Mutational analysis of an antibody Fv directed at archaeal PurS

The target is the PurS protein of an archaeal phosphoribosylformylglycinamidine synthase: MKTYIQLMFNSEGAAPSEIKNQLLNMGFKATKGNYDFVFEWGKEKADINELIFFADKVHAALKNCEVLFNIETV

The starting binder is an Fv with heavy (HC) and light (LC) variable domains: VH: QVQLVQSGAEVKKPGSSVKVSCKASGYIFDNGINHWVRQAPGQGLEWMGEITTVFKRTDYNQRFKGRVTITADESTSTAYMELSSLRSEDTAVYYCARQWWINNERHVIWGQGTLVTVSS VL: DIVMTQTPLSLSVTPGQPASISCRSSQSLVDEGDINLLHWYLQKPGQSPQLLIYEASNRASGVPDRFSGSGSGTDFTLKISRVEAEDVGVYYCMQDFEVPHTFGQGTKLEIK

A model of the two together, with the target as the first chain:
């Protein structure tokens, strides 16, 4: 199971390199295509509480970066 | 300054388990990756596995075939590595290492190492 | 597993002279972001390893500028422009391109 994240940078927000560092520290890796980074869960399923917990952690890590993001878990 | 302080040396019998701790002291770091690496006497470095601090995502070297369990406790800033079904060839110094990114730089700090001796 | 091969395995150098260590990987270490995921560590006698160079060519914080790294893909080199007594130890290359992460065998550097 994987979570993809797409970033919409704000010129008044944190630099893209700072946001990259945050995502790398969380275990995301760079990817190509419609998304910028991917996180590998290492398991096939997660319940809704685990998915919300994951999203909350991404939000917390990026909350002071003034960046918009879209996540998709597949 | 951030330091990693590991638990003390241990002597174990074959078939038992050992659990090594690695506590971060000084500046608290919330994100990053904790690694475990071992070094048998006179040998090179062998990566055992890792855990991400935030999501607790683990990856293991399959050479250990499920004998290794890596955990972390954020409330105490401590990571743990447990190696089960010990054999004499598991005699080694076990290191923890903490990796993180800041200011576009990769940082890695290492604990002092923990000697685990496995003998009858 | 990615095999990391270092040459030479042992190196004896007169102080003030240059040293060069080669690391070759069994497959390319270039990631999706065009970054070489190859790192160099030094383990001084009786000490834990310390990071010297990350991503092939970037010096880690606090590492003297006499250390430099180069290379790409499968062939990498660590150079010391002028060896000092404090540089004695074992040098390892390491990849974190894929799991399991793997180290080279190490290159022991000694002073003549």
């Amino acid at each position: 199971m994987k979570t993809y994240i797409q970033l919409m940078f704000n010129s008044e927000g944190a630099a893209p390199s700072e946001i990259k560092n945050q995502l790398l520290n969380m275990g995301f890796k760079a990817t190509k295509g419609n998304y910028d980074f991917v996180f590998e869960w290492g398991k096939e399923k997660a319940d809704i509480n685990e998915l919300i917990f994951f999203a909350d952690k991404v939000h917390a890590a990026l909350k002071n970066c003034e960046v918009l993001f879209n996540i998709e878990t597949v | 300054q951030v330091q990693l302080v590991q638990s003390g040396a241990e002597v174990k019998k074959p078939g038992s388990s050992v659990k090594v701790s690695c506590k971060a002291s000084g500046y608290i770091f919330d994100n990053g990756i904790n690694h475990w690496v071992r070094q048998a006497p006179g040998q090179g470095l062998e990566w055992m596995g890792e855990i991400t601090t935030v999501f607790k995502r683990t990856d293991y070297n399959q050479r250990f075939k499920g004998r290794v369990t890596i955990t972390a406790d954020e409330s105490t800033s401590t990571a743990y590595m447990e190696l089960s079904s010990l054999r004499s060839e598991d005699t080694a110094v076990y290191y923890c290492a903490r990796q993180w990114w800041i200011n576009n730089e990769r940082h890695v700090i290492w604990g002092q190492g923990t000697l685990v001796t496995v003998s009858s | 597993d990615i095999v990391m091969t270092q040459t030479p395995l042992s190196l004896s150098v007169t102080p003030g002279q240059p040293a060069s260590i080669s690391c070759r990987s069994s497959q390319s270490l270039v990631d999706e972001g065009d970054i070489n995921l190859l790192h160099w560590y030094l383990q001084k006698p009786g000490q834990s390893p310390q990071l010297l160079i990350y991503e092939a060519s970037n010096r880690a914080s606090g590492v003297p500028d006499r250390f430099s790294g180069s290379g790409s893909g499968t062939d990498f080199t660590l150079k010391i422009s002028r060896v000092e007594a404090e540089d004695v130890g074992v040098y390892y290359c390491m990849q974190d391109f894929e799991v399991p992460h793997t180290f080279g065998q190490g290159t022991k550097l000694e002073i003549k």

The site comprises a helix bearing N21, L24, N25 and M26, the following loop through K29, A30 and K32, strand residues including K2, Y4 and F39, the nearby W41, and a second helix bearing F54 and K57. Binder residues carry the prefix HC or LC, and unprefixed residues belong to the target. Numbering is sequential along each chain and follows no antibody scheme. Each variant is compared with the template, the best design so far. All structures and binding effects are model predictions, not experimental findings.

1. With HC R57N, in CDR-H2, predicted affinity is retained from the template. Arginine lies against F39, E40 and W41 and hydrogen-bonds to the backbone of the latter two, whereas asparagine keeps only the F39 contact. Those hydrogen bonds therefore appear dispensable. The template is unchanged.

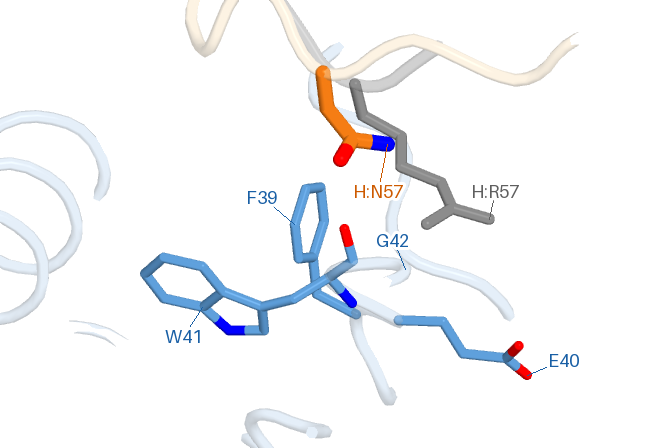
HC R57N beside F39, E40 and W41, with the old side chain gray, the new one orange and target residues blue. Dashes in these pictures mark polar contacts in a single prediction; the text goes by what most predictions agree on, which may be fewer bonds.

2. Relative to the template, HC N31L with HC F55Y is predicted to bind worse and is set aside. HC N31, in CDR-H1, originally rests on N25, while HC F55, in CDR-H2, sits among M26, F39, F54 and K57. The variant cannot be placed reliably on the target. A hydroxyl may suit this largely nonpolar patch poorly, but either mutation could be responsible.

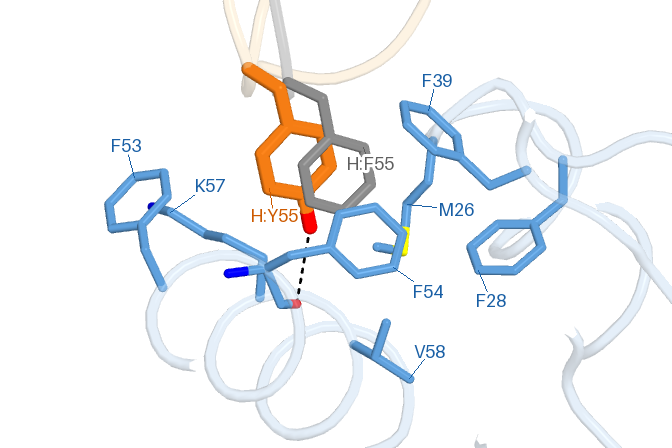
HC F55Y with M26, F39, F54 and K57.

3. Under HC T52Q and HC V54S, both in CDR-H2, modelled binding is essentially unaffected. Glutamine turns a marginal contact with M26 into a fuller one, but serine largely withdraws from K57, and HC R57 loses F39. The gain and losses may cancel, and the template stands.

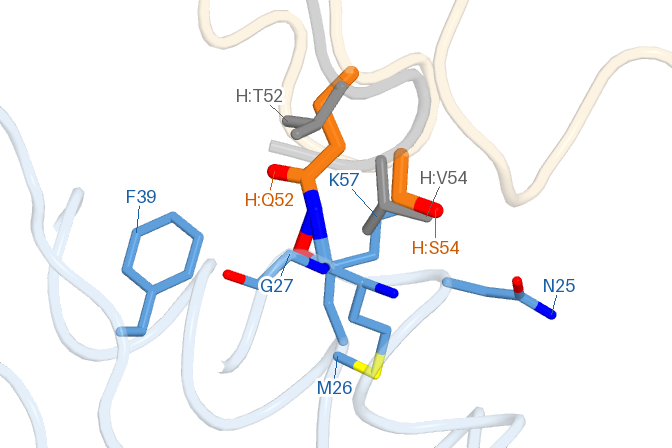
HC T52Q and HC V54S near M26, F39 and K57.

4. For this binder, HC V54I with HC R57G is predicted to be binding-neutral. Isoleucine meets M26 instead of K57, and glycine has no stable contact. Elsewhere, HC T52 settles against M26, LC E32 forms a salt bridge with K2, and LC G33 makes a backbone hydrogen bond with A30, possibly offsetting the missing arginine. Neither mutation is kept.

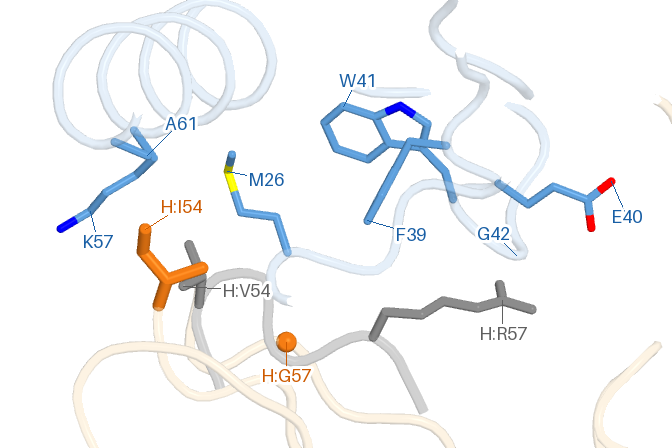
HC V54I and HC R57G with M26, F39, W41 and K57.

5. Adding HC N104L, in CDR-H3, is expected to make little difference to binding. Asparagine only grazes S17, K20 and N21, whereas leucine leans on the first two and hydrogen-bonds to N21 through its backbone. The LC also gains bonds to K2, Y4 and A30. These contacts do not explain the lack of improvement, and the template remains.

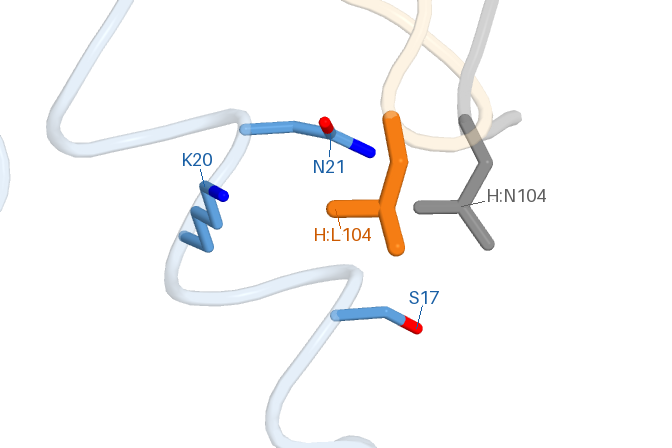
HC N104L beside S17, K20 and N21.

6. With HC T52S and HC N103I, predicted affinity is diminished, and both are discarded. The original residues are peripheral: HC T52 brushes M26 and G27, and HC N103, in CDR-H3, brushes N21. Without a dependable model of the new complex, the contacts leave the decline unexplained.

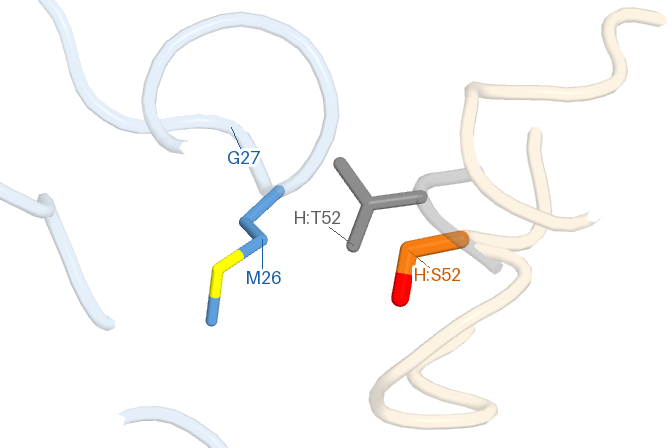
HC T52S near M26 and G27.

7. Relative to the template, HC R57T with HC W101F is predicted to bind about the same and is not adopted. Threonine retains only F39. In CDR-H3, phenylalanine preserves tryptophan's contacts with N21 and L24 and its backbone hydrogen bond to N25, and also lies against N25. A smaller aromatic ring seems sufficient on this helix.

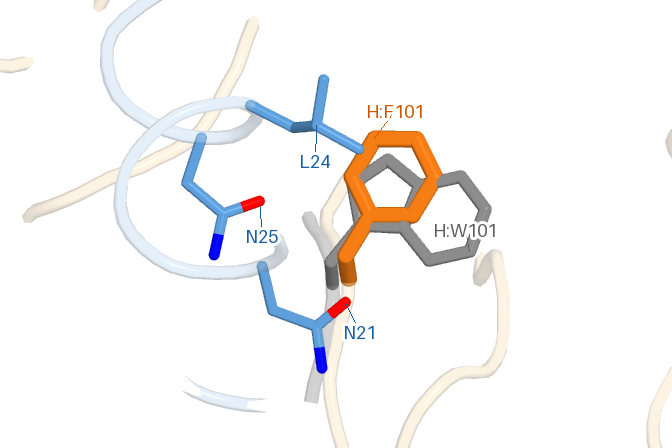
HC W101F with N21, L24 and N25.

8. Under HC F55W, computed binding is about unchanged, so the template stays. Tryptophan keeps the contacts with M26, F39, F54 and K57 and adds a hydrogen bond to the M26 backbone. The LC gains contacts with K2, A30 and K32, while HC R57 loses F39. The patch apparently accommodates a larger ring without net benefit.

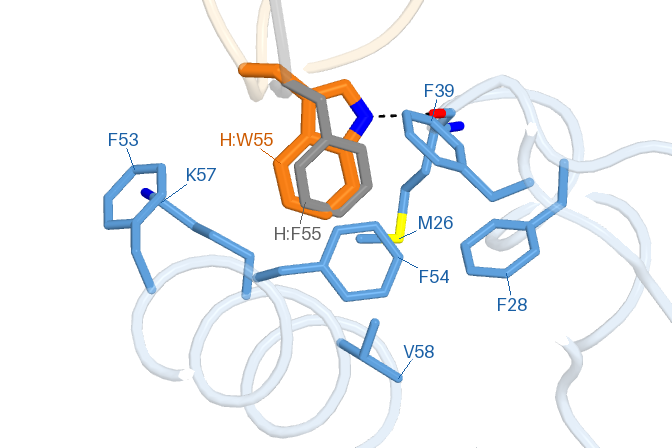
HC F55W among M26, F39, F54 and K57.

9. For this binder, HC F55Y with LC E32D is expected to hinder binding and is dropped. The pair alters the ring beside M26 and F39 and shortens the CDR-L1 side chain resting on K32, and no reliable pose results. A second decline involving HC Y55 casts suspicion on tyrosine, although it is not tested alone.

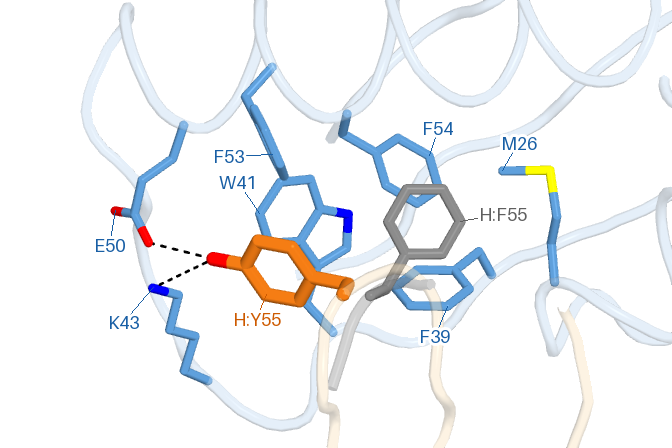
HC F55Y with M26, F39, W41 and F54.

10. Adding HC W101L and HC N103I is expected to make binding weaker, and neither is retained. Leucine removes the aromatic surface facing N21 and L24, and isoleucine replaces an amide at the fringe of N21. The new contacts are uncertain. Loss of the ring is a plausible cause, but HC N103I also accompanies the decline in variant 6.

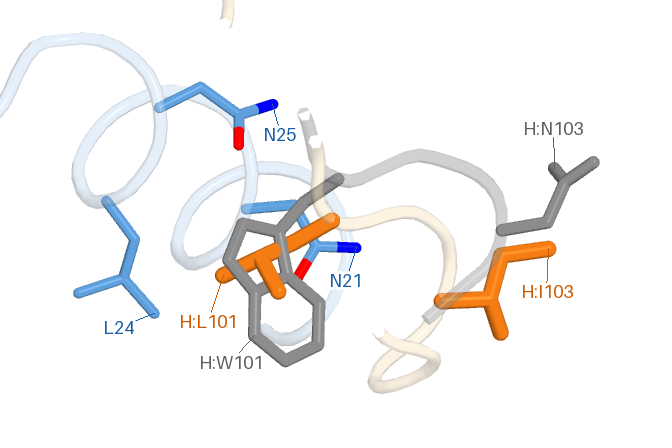
HC W101L and HC N103I near N21, L24 and N25.

11. With HC G32S and HC R57K, predicted affinity is improved, and this variant becomes the template. In CDR-H1, serine gives up glycine's backbone hydrogen bond and only skims N25. Lysine stays against F39 and W41 and bonds to the E40 backbone, though no longer to that of W41. The contacts do not account for the gain, and neither mutation can be credited separately.

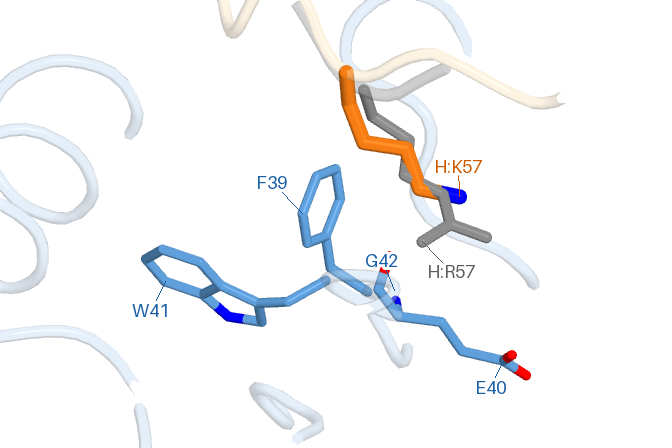
HC R57K beside F39, E40 and W41.

12. Relative to the new template, HC F55R is predicted to bind far worse and is rejected. Phenylalanine contacts M26, F39, F54 and K57, whereas the arginine variant has no trustworthy bound arrangement. A positive charge is presumably costly among nonpolar side chains and beside a target lysine, consistent with the tolerance of tryptophan here.

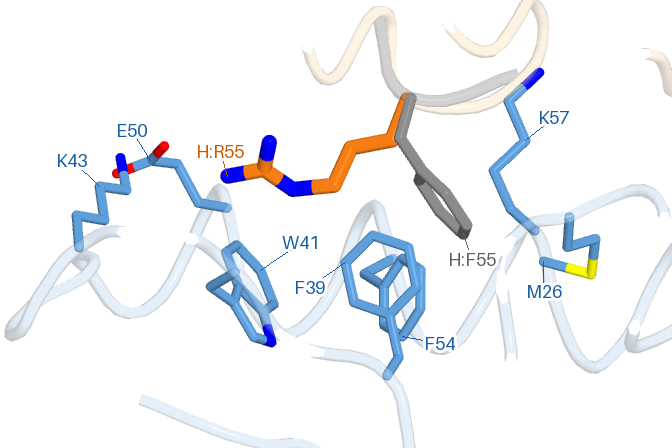
HC F55R with M26, F39, F54 and K57.

13. Under HC T52I, modelled binding is better, and the mutation is carried forward. Threonine scarcely reaches M26, but isoleucine engages both M26 and F39, probably extending the hydrophobic cluster around HC F55. HC K57 shifts its hydrogen bond from the E40 backbone to that of W41. LC E32 also gains the K2 salt bridge, and LC G33 the A30 backbone bond.

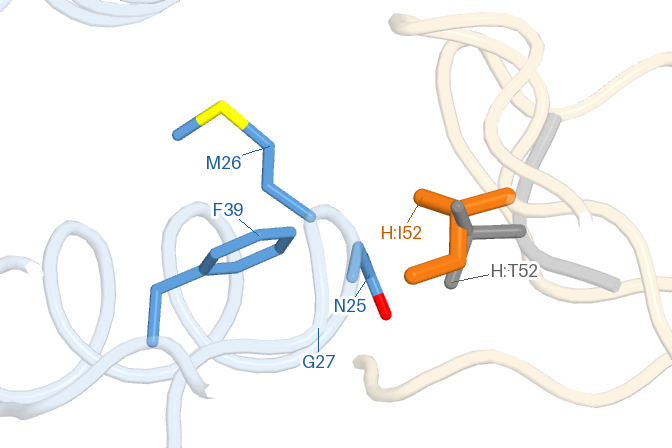
HC T52I beside M26 and F39.

14. For this binder, HC K57I with LC L37D is computed to be binding-neutral. Isoleucine remains against F39 and W41 but cannot supply lysine's hydrogen bond. In CDR-L1, aspartate converts a nonpolar contact with K29 into a salt bridge. The effects may offset each other or may both be small, and the template is unchanged.

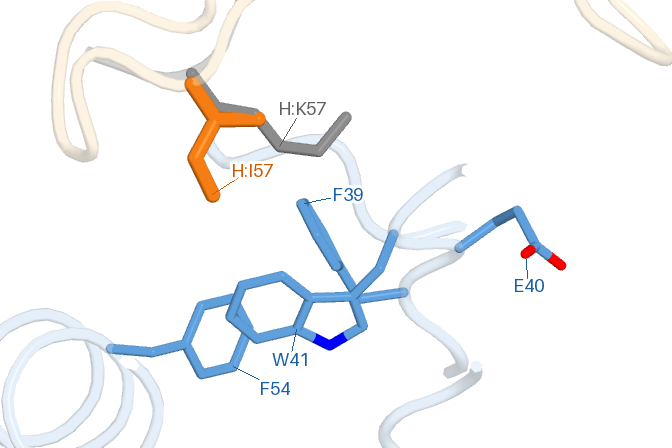
HC K57I with F39, E40 and W41.

15. Adding LC G33F, in CDR-L1, is expected to leave binding much the same. The backbone bond to A30 gives way to contacts along A30, T31 and K32. LC E32 exchanges its K2 salt bridge for hydrogen bonds with K32, and HC N104 bonds to N21, while HC I52 loses F39 and HC K57 loses its bond to W41. This apparently even trade is not kept.

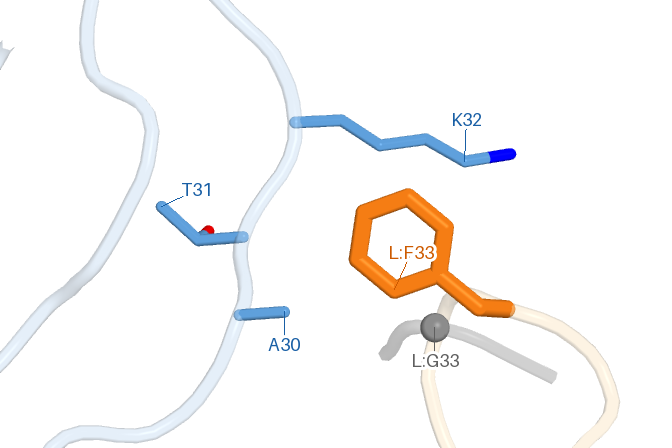
LC G33F near A30, T31 and K32, with the old binder superimposed on the new pose.

16. With HC W100F and LC L37D, predicted affinity is improved, and both enter the template. Either ring at HC position 100, in CDR-H3, makes only glancing contact with N25. Aspartate again forms the K29 salt bridge, and LC E32 comes to rest on Y4. Charge pairing is a plausible contributor, but variant 14 contains it without a gain, so the credit belongs to the pair.

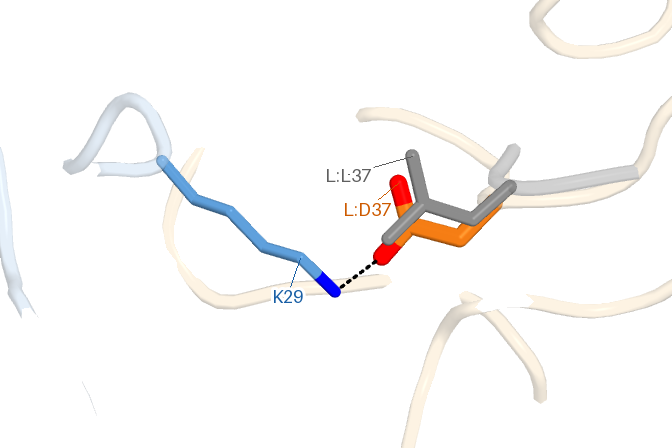
LC L37D beside K29.

17. Relative to the template, LC G33P is predicted to bind worse and is not retained. Proline, which lacks a backbone amide hydrogen, contacts A30 and K32 without glycine's hydrogen bond to A30. LC E32 bonds to T31 but loses both K2 and Y4. Because phenylalanine forfeits the A30 and K2 bonds without penalty, the cost may lie in proline's rigidity or the lost Y4 contacts.

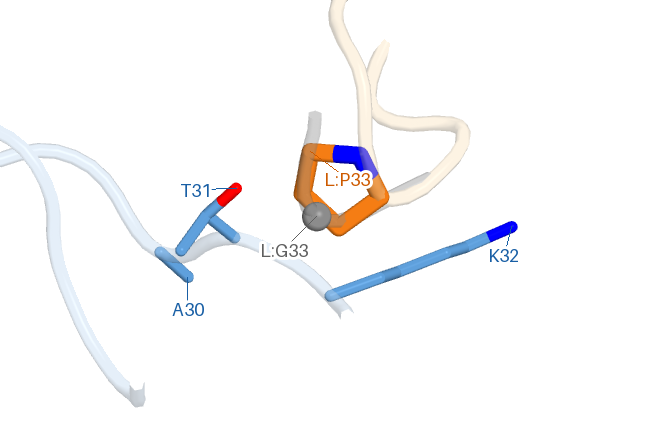
LC G33P with A30, T31 and K32.

The best design is variant 16, which carries HC G32S, HC T52I, HC R57K, HC W100F and LC L37D. It is predicted to bind far better than the starting Fv, and its interface is modelled with confidence.

Its sequence is: VH: QVQLVQSGAEVKKPGSSVKVSCKASGYIFDNSINHWVRQAPGQGLEWMGEIITVFKKTDYNQRFKGRVTITADESTSTAYMELSSLRSEDTAVYYCARQFWINNERHVIWGQGTLVTVSS VL: DIVMTQTPLSLSVTPGQPASISCRSSQSLVDEGDINDLHWYLQKPGQSPQLLIYEASNRASGVPDRFSGSGSGTDFTLKISRVEAEDVGVYYCMQDFEVPHTFGQGTKLEIK

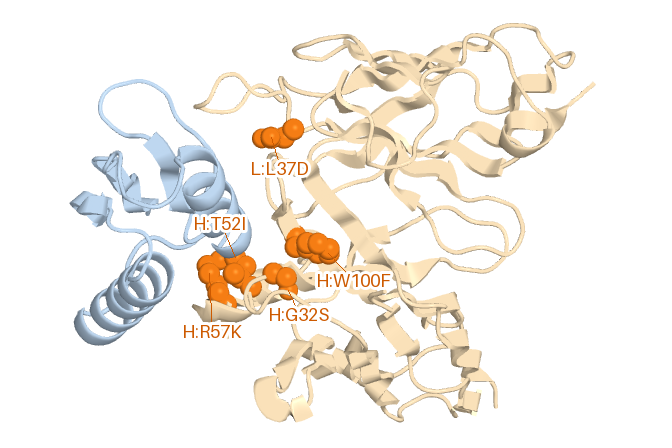
The final complex, with the target pale blue, the binder pale orange and side chains that differ from the start as orange spheres.

The predictions favor a hydrophobic CDR-H2 against M26 and F39, with isoleucine at HC 52 and phenylalanine at HC 55, where tryptophan is also tolerated. An aromatic residue at HC 101 covers N21 and L24 while its backbone bonds to N25. HC 57 is comparatively permissive. Its lysine, like HC S32 and HC F100, is supported only as part of a pair.

On the LC side, the favored design sets acidic residues against target lysines: LC E32 with K2, LC D34 with K32 and LC D37 with K29. The backbones of LC D96 and LC F97 also hold K29, and glycine at LC 33 allows the bond to A30. The predictions argue most strongly against arginine at HC 55, and also against proline at LC 33. Tyrosine at HC 55, leucine at HC 101 and isoleucine at HC 103 merit caution, though that evidence comes only from paired mutations.